# Nanobody changes against a Glyoxylase I family protein from Silvimonas

The target is a Glyoxylase I family protein from Silvimonas; the sequence shown may be one domain of it.

Target sequence: MTDAHLADHLLHLEQQLHQQNIRADAAALGQLLADDYFEHGINGTHWHKSAVIEALAQETFSERRISQFVLTRLAPDTALVTYAAERLATAQRPGARSLRSSIWQQREARWQMIFHQGTPLSSP

Starting nanobody, with both chains numbered sequentially from the first residue shown: QVQLQESGGGLVQAGDSLRLSCTTSGSTGIPSWMGWFRQAPGEEREFGASIDIFGSPQYADSVKGRFTISRDNAKNTVYLQMNSLKAEDTAVYYCAAEILPPSAFYFDEFYWGQGTQVTVSS

The structures and the effects on binding described here were all computed by a structure prediction model; they are plausible guesses, and nothing was measured.

Trial 1. The binder bearing W to E at position 33, F to L at position 54 and F to Y at position 105 was predicted to underperform the parent, here the starting design. In the parent, W33 (CDR1) packed against target P94, F54 (CDR2) covered P120, L121 and S122, and F105 (CDR3) filled a pocket lined by L17, Y37, L56, M113 and H116. The variant gave no reliable pose, so its contacts are unknown. Glutamate's charge probably suits P94 less well than tryptophan's broad ring, but the three changes cannot be separated.

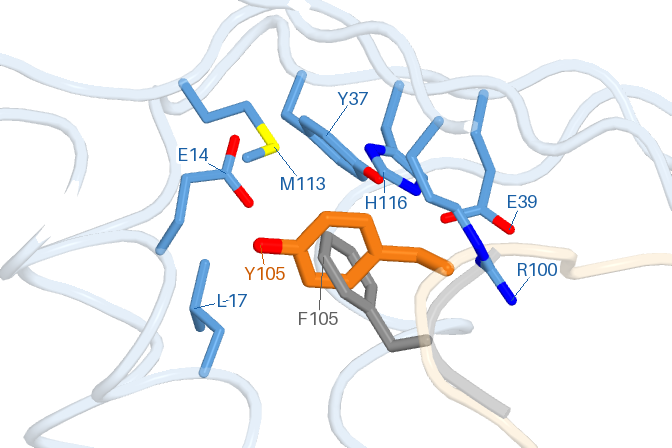
Close-up of F to Y at position 105, with the old side chain gray, the new one orange and target residues including L17, Y37, M113 and H116 blue. Dashes in these pictures mark polar contacts in a single prediction; the discussion ignores those that don't recur across predictions.

Trial 2. When I to W at position 53 was introduced into the parent, still the starting design, predicted binding to the target weakened. I53 sits in CDR2, where it only grazed target P120. Tryptophan is much larger, and one inference is that its bulk did not fit there. The model did not place the variant with confidence, so that clash remains a guess.

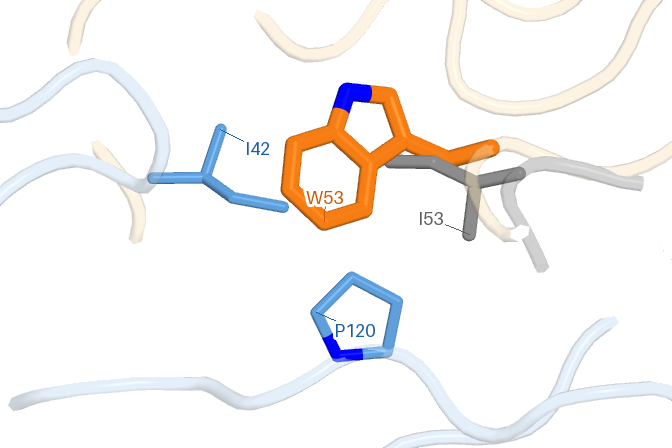
Close-up of I to W at position 53, with the old side chain gray, the new one orange and target residues I42 and P120 blue.

Trial 3. Bottom line on T to A at position 28 and S to G at position 103: poorer predicted binding, and the parent stayed the same. T28 (CDR1) had hydrogen-bonded to target N43 through its backbone, which alanine could in principle still do. S103 (CDR3) had used its side chain to hydrogen-bond to E39, and glycine has no side chain to offer. That loss may have contributed, though the new pose was too uncertain to show it.

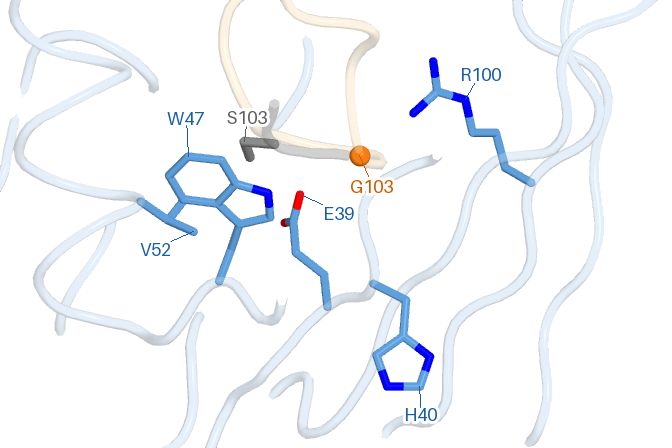
Close-up of S to G at position 103, with the old side chain gray, the new one orange and target residues including E39, H40 and W47 blue.

Trial 4. Honestly, the mutant with S to R at position 56, F to A at position 105 and Y to F at position 106 looked like a step backward in the predictions, and the parent was kept. S56 (CDR2) had only brushed S122. In CDR3, F105 filled its pocket, while Y106 made a backbone hydrogen bond to R23 and packed on R64. Alanine is probably too small to fill the space F105 left, but with no dependable pose the blame cannot be assigned.

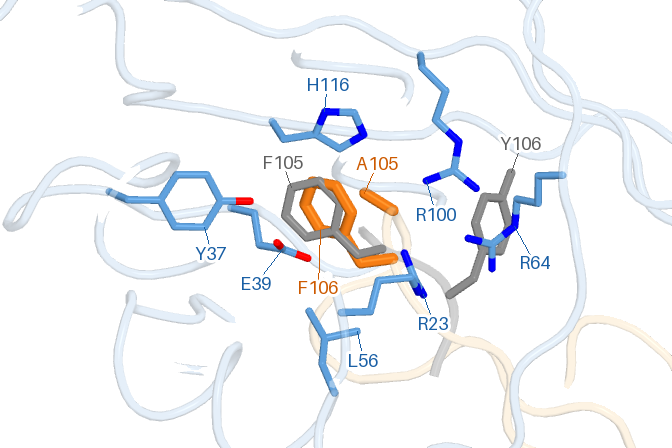
Close-up of Y to F at position 106 and F to A at position 105, with the old side chains gray, the new ones orange and target residues including R23, L56, R64 and H116 blue.

Trial 5. The binder bearing T to S at position 28 was predicted to perform like the parent, so the starting design was retained. The backbone hydrogen bond from position 28 to target N43 disappeared, leaving S28 only near that residue. Elsewhere, D52 lost its hydrogen bond to the backbone of S123 and F105 its packing on L56, while F107 gained packing on R23 and R64. Serine differs from threonine by one methyl group, a small change that may explain the small effect.

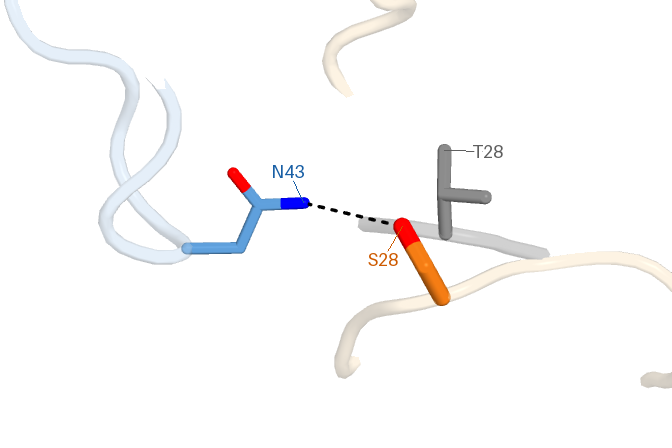
Close-up of T to S at position 28, the old binder laid onto the new pose, with the old side chain gray, the new one orange and target residue N43 blue.

Trial 6. When P to A at position 102 and D to F at position 108 were introduced into the parent, predicted binding weakened, and the starting design stayed in place. Both residues are in CDR3. P102 had packed on target W47 and hydrogen-bonded to it through its backbone. D108 had formed salt bridges with R64, R87 and R93 and a hydrogen bond to S62. Phenylalanine's side chain can do neither, a likely handicap beside three arginines, but no trustworthy pose was available to confirm it.

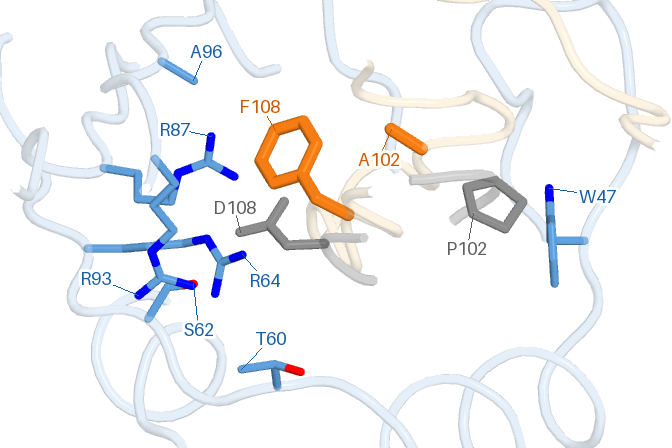
Close-up of D to F at position 108 and P to A at position 102, with the old side chains gray, the new ones orange and target residues including W47, R64, R87 and R93 blue.

Trial 7. Bottom line on F to L at position 54 and F to T at position 105: poorer predicted binding, with no change of parent. F54 had covered P120, L121 and S122, and F105 had occupied the pocket around L17, Y37, L56, M113 and H116. Threonine is smaller and more polar than phenylalanine, so it probably suits that largely nonpolar pocket less well. Again the model settled on no clear pose, and the share due to each change is unknown.

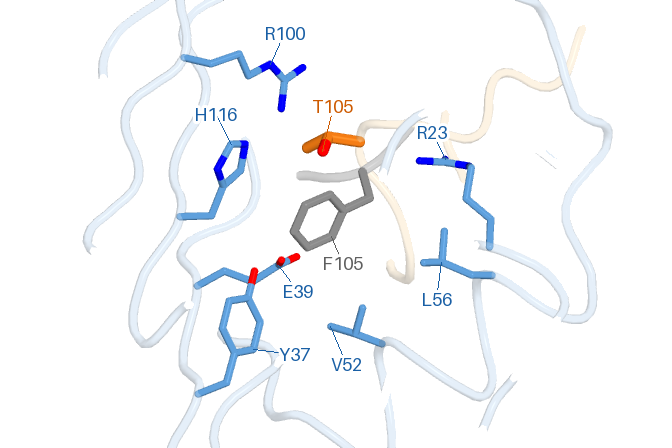
Close-up of F to T at position 105, the variant laid onto the earlier design's pose, with the old side chain gray, the new one orange and target residues including Y37, V52, L56 and H116 blue.

Trial 8. Honestly, the mutant with D to L at position 52, F to Y at position 105 and F to V at position 107 looked like a step backward by prediction, and the starting design remained the parent. D52 (CDR2) had hydrogen-bonded to S122 and to the backbone of S123, which leucine's side chain cannot do. F105 filled its pocket, and F107 (CDR3) packed on A55 and E59. The lost hydrogen bonds are one plausible cause among three changes, and the pose was too unsure to choose.

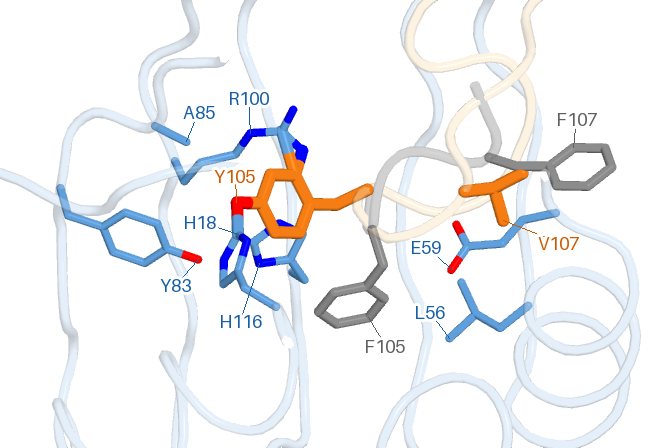
Close-up of F to Y at position 105 and F to V at position 107, with the old side chains gray, the new ones orange and target residues including L56, E59 and H116 blue.

Trial 9. The binder bearing Y to L at position 106 was predicted to outperform the parent by a large margin, and it became the new parent. Y106 had packed on target R64 and hydrogen-bonded to R23 through its backbone. L106 gave up both and packed on A55 and L56 instead. Leucine's compact, nonpolar side chain probably suits that greasy patch better than tyrosine's. Nearby, F107 gained packing on H18 and R23, and the backbone hydrogen bond of P102 moved from W47 to I42.

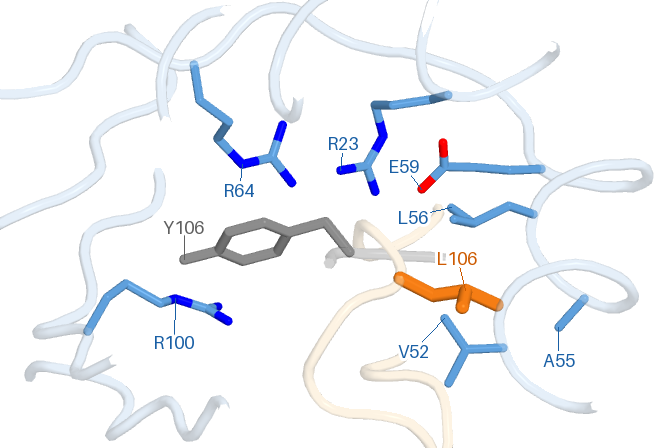
Close-up of Y to L at position 106, with the old side chain gray, the new one orange and target residues including R23, A55, L56 and R64 blue.

Trial 10. When I to P at position 30 was introduced into the parent, now carrying L106, predicted binding weakened greatly, and the parent was kept. I30 (CDR1) had packed on target I42 and N43. Proline's ring restricts the backbone, which may have disturbed the loop, though no confident pose emerged to test the idea. This was a single change, so the predicted loss belongs to it alone.

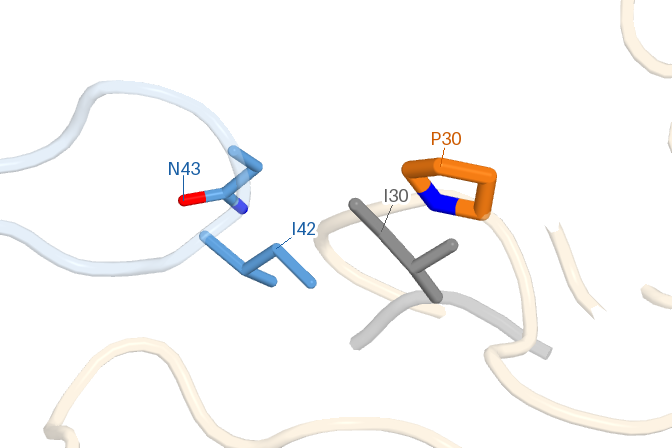
Close-up of I to P at position 30, with the old side chain gray, the new one orange and target residues I42 and N43 blue.

Trial 11. Bottom line on P to D at position 102, F to D at position 107 and F to Q at position 110: predicted binding essentially unaffected, so the L106 design stayed the parent. D102 added side-chain hydrogen bonds to T45, W47 and the backbones of I42 and N43. D107 traded broad packing, including on H18, R23 and F61, for salt bridges with R64, R87 and R93. Q110 nearly lost the packing F110 had made on R93 and P94, and F105 lost contact with L33, V52 and L56. The new polar contacts may have offset the lost packing.

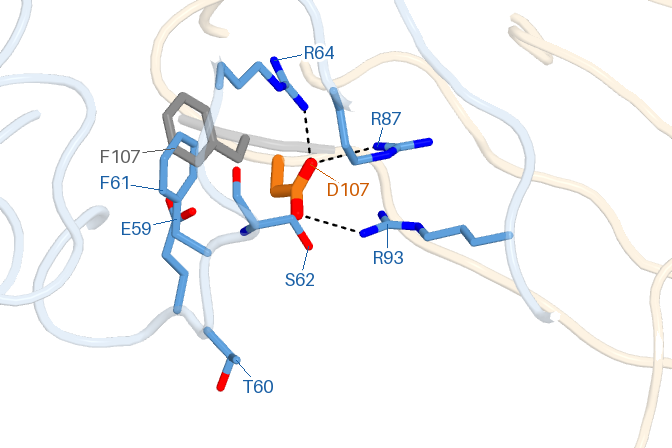
Close-up of F to D at position 107, with the old side chain gray, the new one orange and target residues including E59, S62, R64, R87 and R93 blue.

Trial 12. Honestly, the mutant with P to D at position 102 and A to S at position 104 looked like an improvement in the predictions, and it became the parent. D102 again hydrogen-bonded to T45, W47 and the backbones of I42 and N43, now with the N43 side chain as well. S104 kept alanine's backbone hydrogen bonds to E39 and R100 and added a side-chain one to the backbone of G118. Polar side chains probably suit this edge of the target, but the two contributions were not separated.

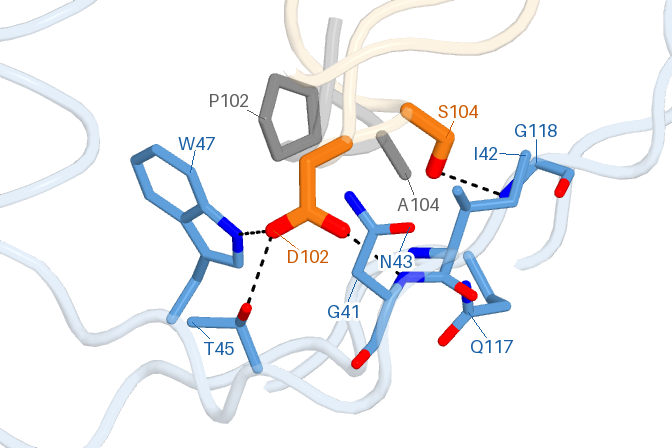
Close-up of P to D at position 102 and A to S at position 104, with the old side chains gray, the new ones orange and target residues including N43, T45, W47 and G118 blue.

Trial 13. The binder bearing P to T at position 57, Q to N at position 58 and F to L at position 105 was predicted to outperform the parent, and replaced it. Positions 57 and 58 (CDR2) had no steady target contact before or after. L105 kept the backbone hydrogen bond to R23 and the packing on V52 and H116, gained L33, and lost L17, L56 and M113. D52 regained its hydrogen bond to S122, and S104 formed one to Q117. These mixed contacts do not clearly explain the gain.

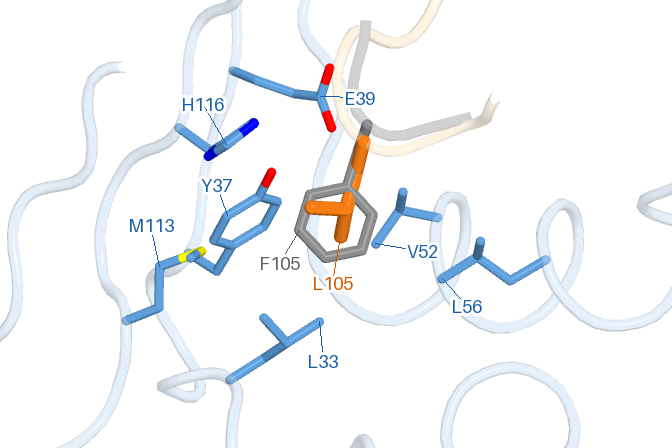
Close-up of F to L at position 105, with the old side chain gray, the new one orange and target residues including L33, V52, L56, M113 and H116 blue.

Trial 14. When P to R at position 101 and E to R at position 109 were introduced into the parent, predicted binding weakened, and the trial 13 design was kept. R101 (CDR3) only skimmed I42, as P101 had. E109, also in CDR3, had packed on T60 and hydrogen-bonded to its backbone; R109 lost both and came near R93. Placing one positive charge near another is probably unfavorable. S104 also swapped its hydrogen bond to Q117 for one to E39.

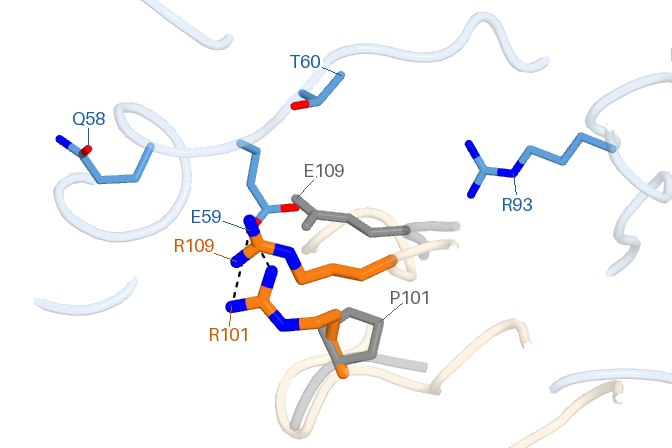
Close-up of E to R at position 109 and P to R at position 101, with the old side chains gray, the new ones orange and target residues Q58, E59, T60 and R93 blue.

Trial 15. Bottom line on E to R at position 109 and F to Q at position 110: poorer predicted binding, and no new parent. R109 still packed on T60 this time but lost the hydrogen bond to its backbone. Q110 gained a hydrogen bond to the backbone of Q92 and kept R93, yet lost P94. Elsewhere, L100 lost I42 and D108 its salt bridge with R93. Swapping a negative charge for a positive one near the target's arginines probably hurt, though F110Q may share the blame.

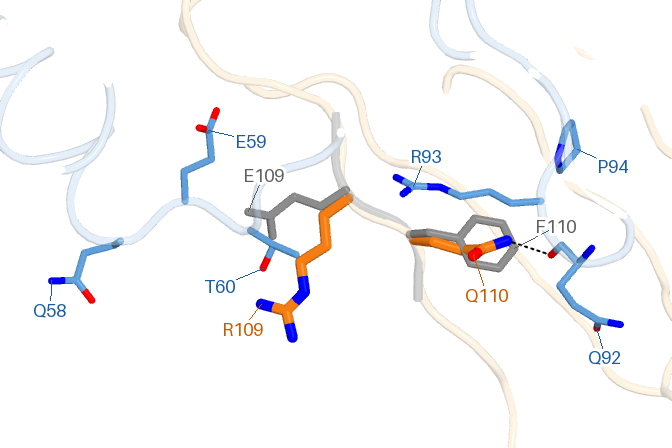
Close-up of F to Q at position 110 and E to R at position 109, with the old side chains gray, the new ones orange and target residues including T60, Q92, R93 and P94 blue.

Trial 16. Honestly, the mutant with I to L at position 30 and L to R at position 100 looked like a step backward by prediction, so the parent was unchanged. L30 made only slight contact with I42, where I30 had packed. R100 (CDR3) still packed on I42 and P120, but a charged side chain is probably a poorer match for those nonpolar residues than leucine. D108 also lost its salt bridges with R64, R87 and R93, and the contacts do not show which change was responsible.

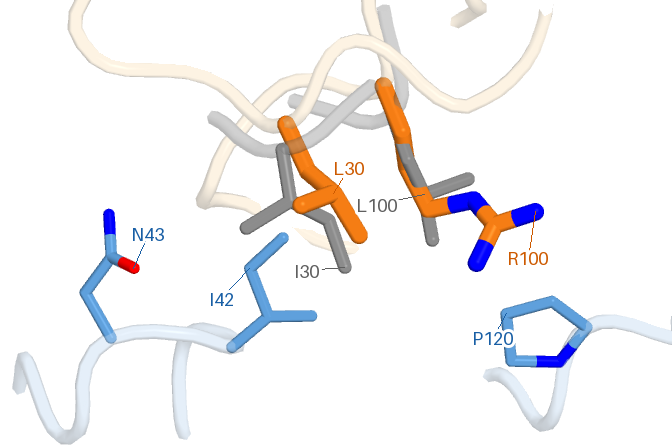
Close-up of L to R at position 100 and I to L at position 30, with the old side chains gray, the new ones orange and target residues I42, N43 and P120 blue.

Trial 17. The binder bearing G to I at position 29, D to S at position 52 and S to N at position 104 was predicted to underperform the parent, which stayed in place. I29 (CDR1) came no closer to N43 than G29 had. S52 lost the hydrogen bond to S122, perhaps because serine is shorter than aspartate. N104 actually gained hydrogen bonds, to E39 and the backbone of H40. Against that, T28 lost its hydrogen bond to N43, I30 its packing on I42, and F54 its contact with L121.

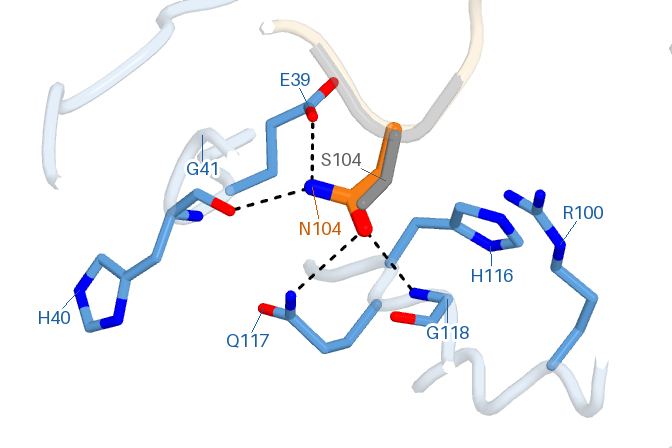
Close-up of S to N at position 104, with the old side chain gray, the new one orange and target residues including E39, H40, Q117 and G118 blue.

Trial 18. When I to M at position 53 and D to T at position 108 were introduced into the parent, predicted binding improved, and the variant became the new parent. M53 packed on P120, which I53 had not steadily touched; methionine's longer, flexible side chain may reach it more easily. T108 gave up the salt bridges with R64, R87 and R93 but hydrogen-bonded to R64 and kept its backbone hydrogen bond to R93. F107 lost packing on E59 and S62. The contacts do not show why losing those salt bridges was tolerated.

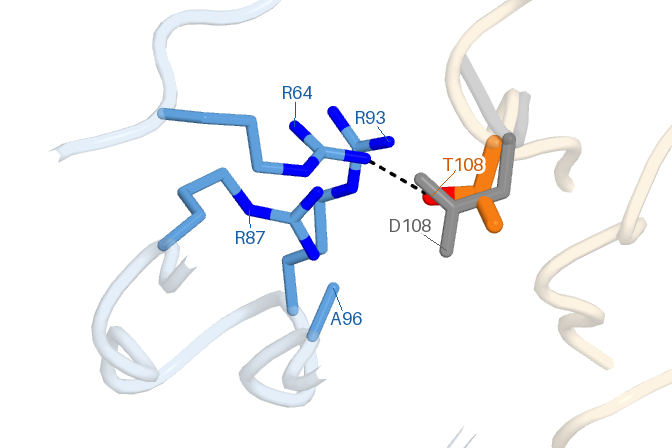
Close-up of D to T at position 108, with the old side chain gray, the new one orange and target residues R64, R87, R93 and A96 blue.

The trial 18 design was the overall best, predicted to bind far better than the starting nanobody.

Final nanobody: QVQLQESGGGLVQAGDSLRLSCTTSGSTGIPSWMGWFRQAPGEEREFGASIDMFGSTNYADSVKGRFTISRDNAKNTVYLQMNSLKAEDTAVYYCAAEILPDSSLLFTEFYWGQGTQVTVSS

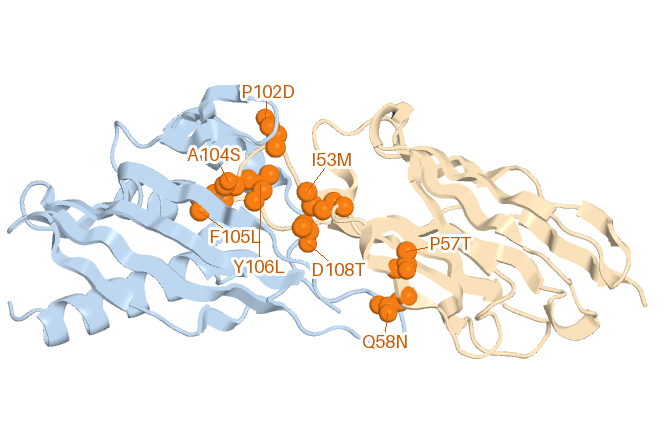
The whole final complex, with the target pale blue, the binder pale orange and the side chains that differ from the start shown as orange spheres.

What this target wants from a binder, as far as the predictions go, is a CDR3 that mixes nonpolar and polar side chains, supported by CDR1 and CDR2. The clearest lesson is at position 106, where leucine against A55 and L56 was favored on its own. Position 105 accepted leucine, while tyrosine, alanine and threonine appeared only in weaker combinations. Aspartate at 102 and serine at 104 are favored for hydrogen bonds along the target's 39–47 stretch and at Q117 and G118.

Near the target's arginines, the predictions favor keeping E98, which salt-bridges R87 and R93, and E109, which holds T60; both trials with arginine at 109 did worse. Threonine served at 108, so a salt bridge there seems dispensable. Nonpolar side chains look best at 30 and 100, facing I42, and at 53 and 54, facing P120, with W33 and F110 against P94. The predictions advise most firmly against proline at 30 and, less strongly, tryptophan at 53, since each was tested alone. The other warnings come from combined changes and deserve more caution.